Engineer: The target is a glutaredoxin domain-containing protein from Catonella.

Target sequence: MITIYGSAMCPDCQNCKYNFDKYGVEYKFLDVHTNLQYLKEFLYHRDTNPVFDRLKKVYDICYPACIDEDGTVFTDWETYLRNKGLEPVYLA

Starting nanobody: DVQLVESGGGLVQPGGSLRLSCAASGRTGSILGTGWFRQAPGKEREFVVAISWDGSTKDAVSLEGRFTISRDNAKNTVYLQINSLRPEDTAVYYCASSKRDSLYAFYVEDFLDYWGQGTLVTVSS

The two are predicted to dock like this:
């Protein structure tokens, strides 16, 4: 089960959830705008994982932040799907 | 994938106005920001103005507010309104889009995922 930090308002988060639902990827979505503990957990990952370093240079919010069961942190959910042979789709 | 097509360029007189269009097609749901660049002959390409998915905008300070960006989501089209045209506005105008949730990405071309072919604006002297 993948843990996802993000926002229900964010289009990239919406697309990530849509694809994970479509392809049966098990996840829990933690909306950081509804719970300060979720925000603190998100900031820990954003501030300590180098996967976000390039994005922070342009003040990207870095949603979604995805944490796999093995502790692997990623934000490029499109590549995650493609590595499983699954093609991303996008909400209109 | 995403394709961007600019239109609306042409020859105009100083003091005139022009509206450029950037029509997006393909998997446009991946785009979080769209903006305009221009490149005058012999000069580096420069940022003009961009608009985010949430409607917020960012423009280059040196352009004195003569450039206004807007978006029509139903048509997947972003517009650039250029007012009070000057000969120094003569350039090829490009639209570009980014998957990044940041208007600051428009200052770093490496973050711009898609580019149009450009449309020429010539302001007579």

Analyst: All structures and binding effects here are computed, not measured in a laboratory.

Engineer: Numbering sequentially along each chain, what does D to N at nanobody position 101, in CDR3, do?

Analyst: Predicted binding is improved, and this becomes the parent sequence. Both residues hydrogen-bond through their backbone to target D60 and lie against I61, but the neutral amide plausibly avoids repelling D60. Binder W53 also gains contact with target M9 and C10, while binder K99 loses its salt bridge to target E78.

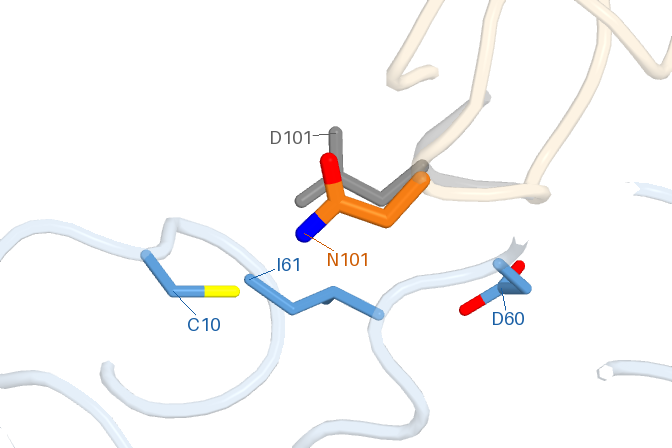
D to N at 101 near target C10, D60 and I61, with the old side chain gray, the new orange and target residues blue. Here and below, any dashes link polar atoms that lie close in one sampled model; some don't hold up in repeat predictions, and the text doesn't count them.

Engineer: And F to V at 111, in CDR3?

Analyst: Predicted affinity falls sharply. The phenyl ring rests against R54 and V58 on a target helix, whereas valine only grazes them. It is probably too short to cover that surface.

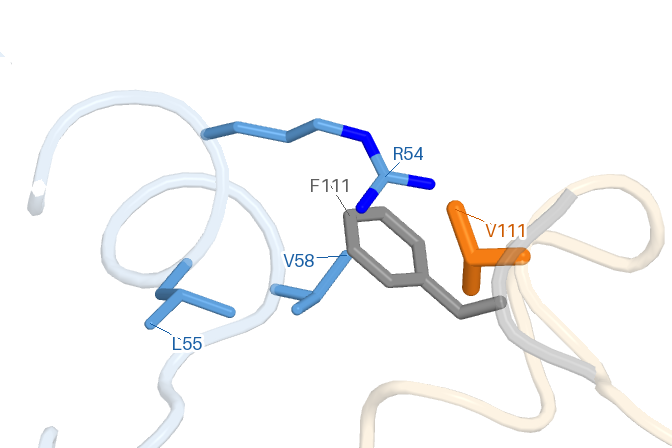
F to V at 111, with target R54, L55 and V58.

Engineer: What about N to K at 101, S to E at 102 and Y to L at 104, all in CDR3?

Analyst: The calculation strongly disfavors this variant. In the parent, S102 hydrogen-bonds to the backbone of target V58, and Y104 lies against V58 and Y59. The variant has no reliable placement, so I cannot say which substitution is responsible.

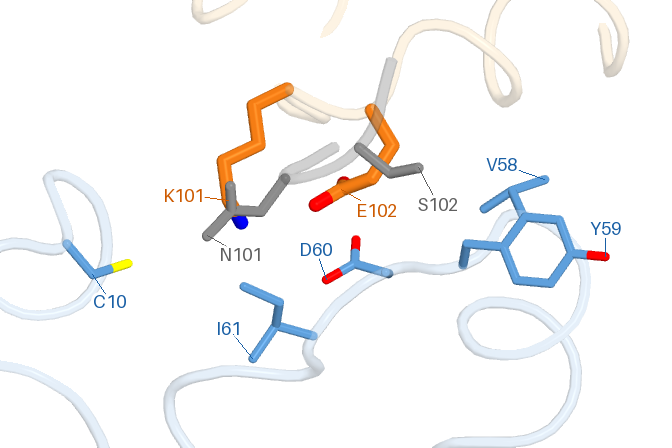
N to K at 101 and S to E at 102, with target V58 through I61.

Engineer: Take S to R at 30 in CDR1, with S to R at 102 and D to L at 110 in CDR3.

Analyst: Predicted binding is greatly reduced. The parent's S30 touches target Y90, and its D110 only brushes target R54. The new binding arrangement is uncertain. Arginine may be too large for the serine's site at 102, but this variant does not isolate that.

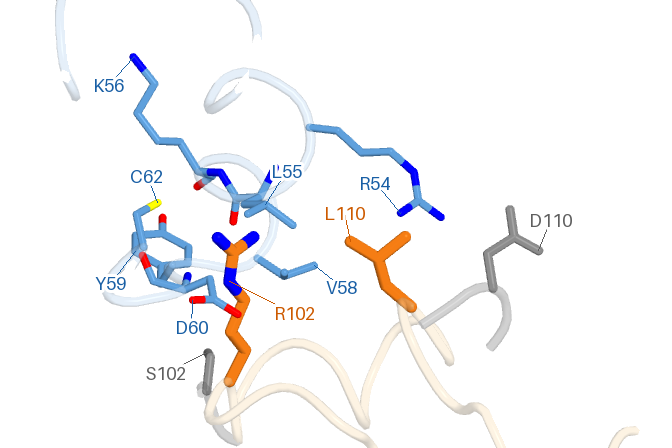
S to R at 102 and D to L at 110, overlaid on the parent's pose near target R54, V58 and D60.

Engineer: How does R to K at 100, in CDR3, fare?

Analyst: It is predicted to impair binding. Lysine keeps the contact with target L55 but loses the salt bridge to D60, suggesting that arginine's reach and geometry matter beyond its charge. Binder S102 now touches D60 and binder D110 pairs with target R54, without making up the loss.

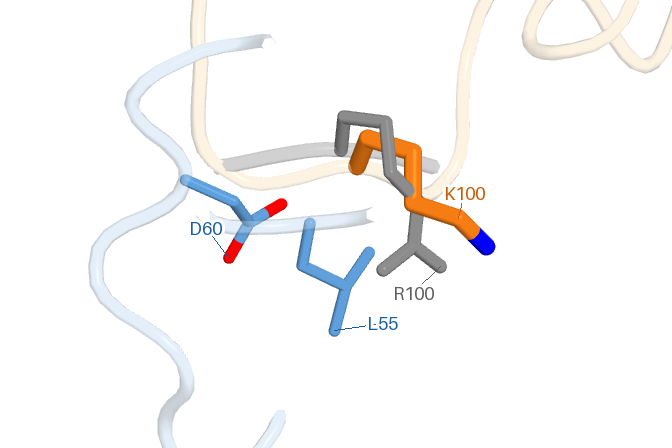
R to K at 100, with target L55 and D60.

Engineer: And V to W at 108, in CDR3?

Analyst: Predicted binding is essentially unchanged, so valine stays. Either side chain contacts target V58, and the larger ring finds no additional partner. The K99 salt bridge to target E78 returns without evident benefit.

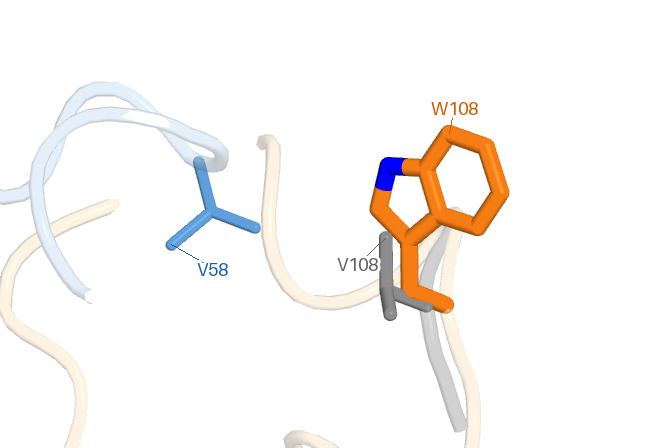
V to W at 108, with target V58.

Engineer: What about S to K at 102, Y to W at 104 and F to Y at 111?

Analyst: Predicted affinity is far lower, with no dependable binding geometry. All these positions meet target V58 in the parent. Added bulk could crowd that area, though the individual effects cannot be separated.

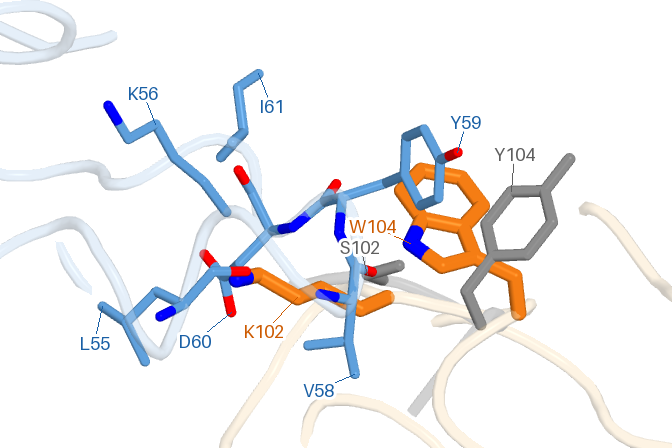
S to K at 102 and Y to W at 104, overlaid on the parent's pose near target V58, Y59 and D60.

Engineer: Consider G to A at 29 in CDR1, N to D at 101 and D to E at 110.

Analyst: The calculation disfavors it. The backbone hydrogen bond from position 29 to target N15 disappears, and D101 puts a negative charge beside target D60. Either could contribute. E110 remains marginal to target R54, and the K99 salt bridge reappears without rescuing the variant.

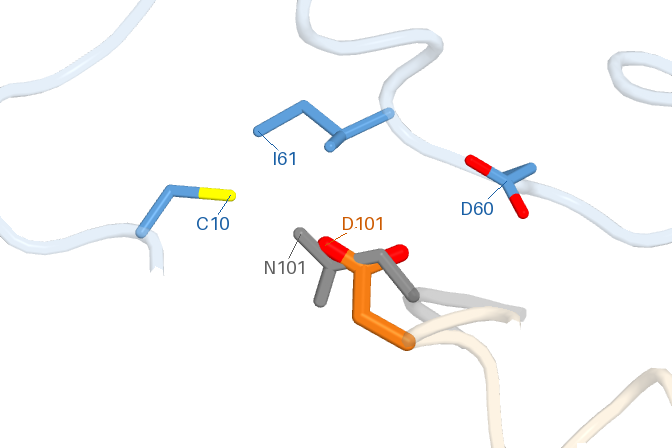
N to D at 101, with target C10, D60 and I61.

Engineer: What does Y to L at 107, in CDR3, do?

Analyst: Predicted affinity holds about level, and the parent stays. Neither residue touches the target consistently, which may explain the tolerance. K99 again pairs with target E78.

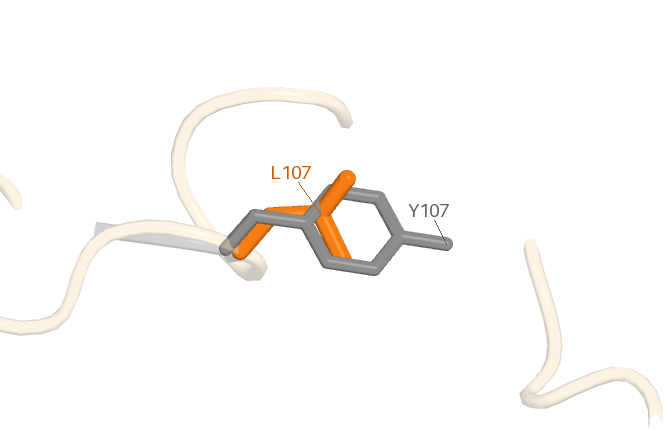
Y to L at 107, with no target residue close enough to draw.

Engineer: And W to Q at 53, in CDR2?

Analyst: This substitution is predicted to impair binding severely. Tryptophan covers target M9, C10 and P11, and with glutamine the nanobody cannot be placed with confidence. That largely nonpolar patch appears to need a broad hydrophobic face.

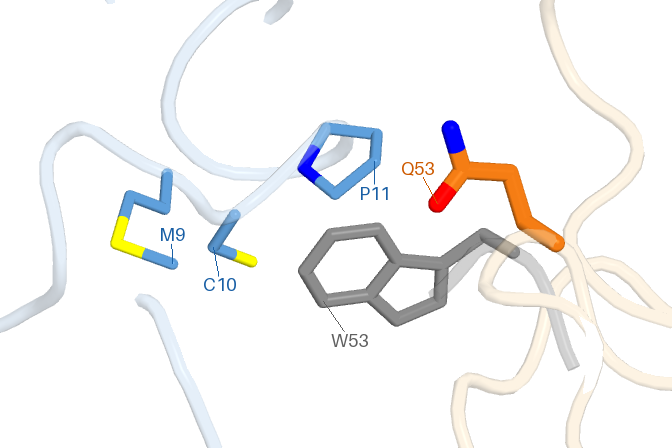
W to Q at 53, with target M9, C10 and P11.

Engineer: What about S to H at 102?

Analyst: Predicted affinity drops steeply, and the pose becomes unreliable. Here the serine is replaced alone, so the loss belongs to this position. Its small hydroxyl group probably reaches the target's V58 backbone in a space that cannot accommodate a ring.

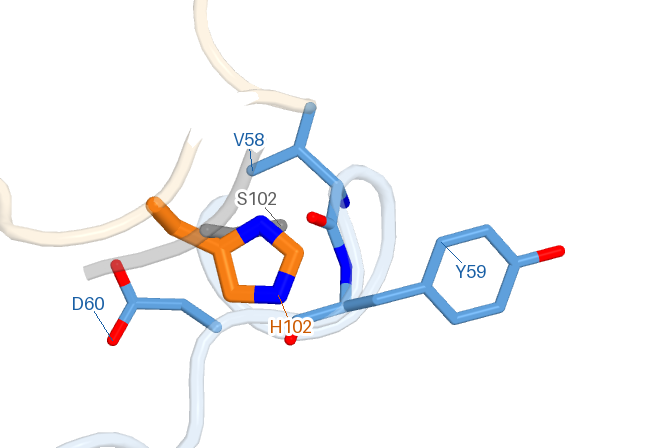
S to H at 102, with target V58, Y59 and D60.

Engineer: Take R to L at 100, S to W at 102 and F to V at 111.

Analyst: The variant is heavily disfavored by the calculation, with no trustworthy pose. It removes the side chains that pair with target D60 and bond to the V58 backbone. V111 is already costly alone, but each substitution's share here is unknown.

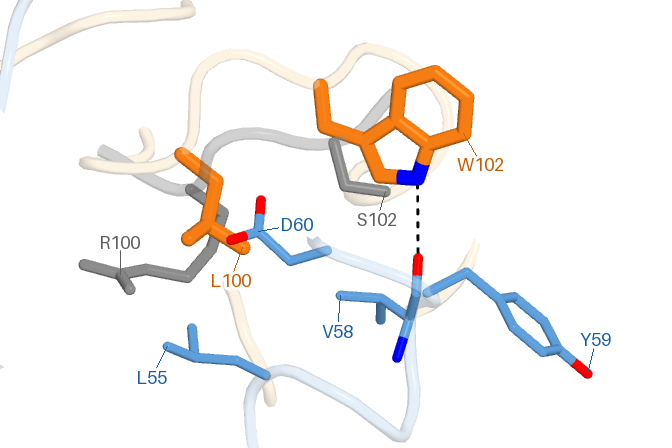
R to L at 100 and S to W at 102, with target L55, V58, Y59 and D60.

Engineer: How about R to D at 27, in CDR1?

Analyst: Predicted affinity rises, and D27 enters the parent sequence. In the previous parent, arginine forms a salt bridge with target E87 but also sits near positively charged R82. Aspartate loses both interactions and keeps the contact with target Y90, while K99 regains target E78. Relief of repulsion may outweigh the lost bridge.

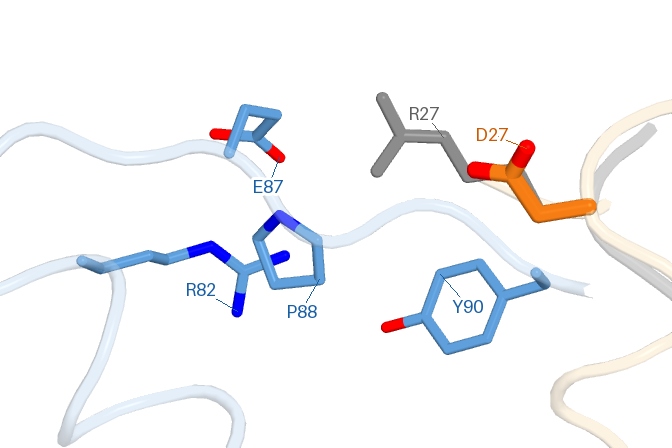
R to D at 27, with target R82, E87, P88 and Y90.

Engineer: What about D to I at 27, N to L at 101 and S to L at 102?

Analyst: Predicted binding is much reduced, and the placement is too uncertain to read contacts. Hydrophobic residues replace polar ones beside target Y90, D60 and V58. Losing the serine's hydrogen bond is a plausible cause, though not an isolated one.

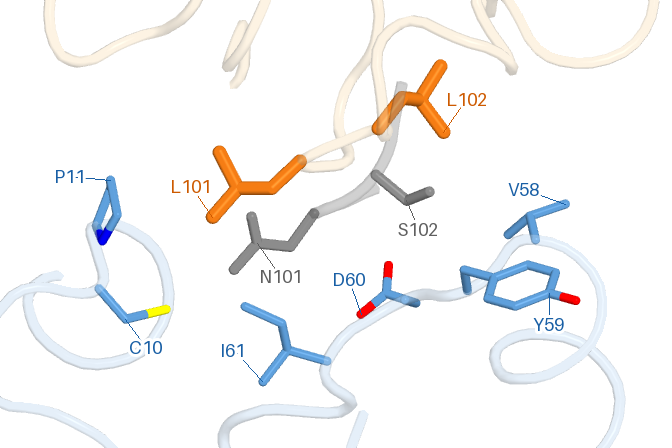
N to L at 101 and S to L at 102, with target C10, P11 and V58 through I61.

Engineer: And T to M at 34 in CDR1, Y to E at 107 and V to E at 108?

Analyst: The calculation favors this variant, and all three substitutions carry forward. Positions 34 and 107 make no lasting target contact before or after. E108 still lies against target V58, which binder A105 now also touches. These contacts do not clearly explain the gain or credit any one substitution.

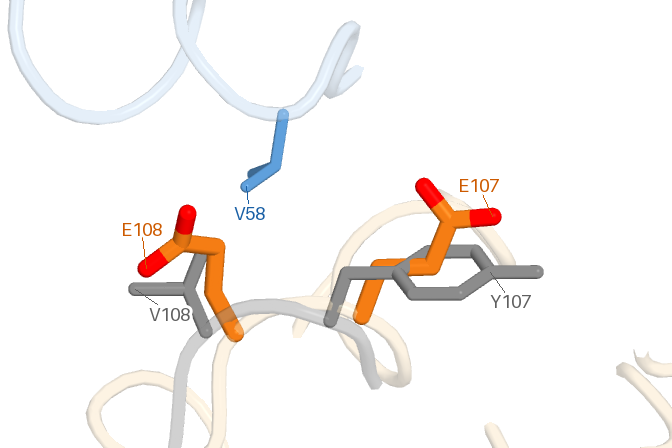
Y to E at 107 and V to E at 108, with target V58.

Engineer: Consider S to L at 52 in CDR2, R to Y at 100 and Y to W at 104.

Analyst: Predicted affinity is lower. Position 52 still has no stable target contact, and W104 keeps target V58 and Y59. Y100 retains target L55 but cannot form the D60 salt bridge, a possible cause. Also lost are the binder's K99 bridge to E78, N101 backbone bond to I61 and A105 contact with V58.

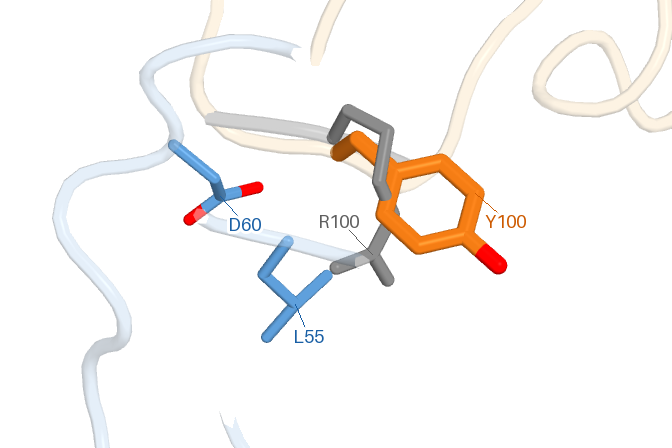
R to Y at 100, with target L55 and D60.

Engineer: Which design comes out best overall?

Analyst: The one carrying D27, M34, N101, E107 and E108. Its modelled interface is confident, and its predicted binding is far better than the starting nanobody's.

Final sequence: DVQLVESGGGLVQPGGSLRLSCAASGDTGSILGMGWFRQAPGKEREFVVAISWDGSTKDAVSLEGRFTISRDNAKNTVYLQINSLRPEDTAVYYCASSKRNSLYAFEEEDFLDYWGQGTLVTVSS

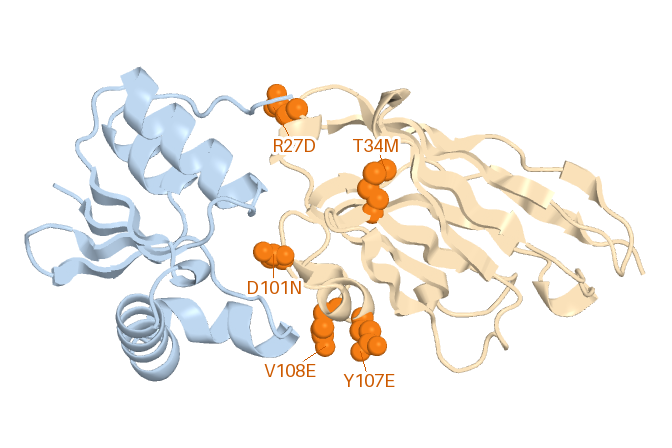
The final complex, with the target pale blue, the binder pale orange and side chains that differ from the start as orange spheres.

Engineer: What does this target want from a binder?

Analyst: The predictions favor a CDR3 fitted around target R54 through I61: arginine at 100 to pair with D60, neutral asparagine at 101 beside it, small serine at 102 for the V58 backbone, and phenylalanine at 111 over R54 and V58. Y104 covers V58 and Y59, though it is never changed alone. Away from CDR3, they favor tryptophan at 53 over target M9 through P11 and aspartate over arginine at 27, while G29 keeps a backbone bond to target N15.

Positions 107 and 108 tolerate varied side chains. The calculations argue against enlarging 102, shrinking the aromatics at 53 or 111, and placing like charges beside target D60 or R82.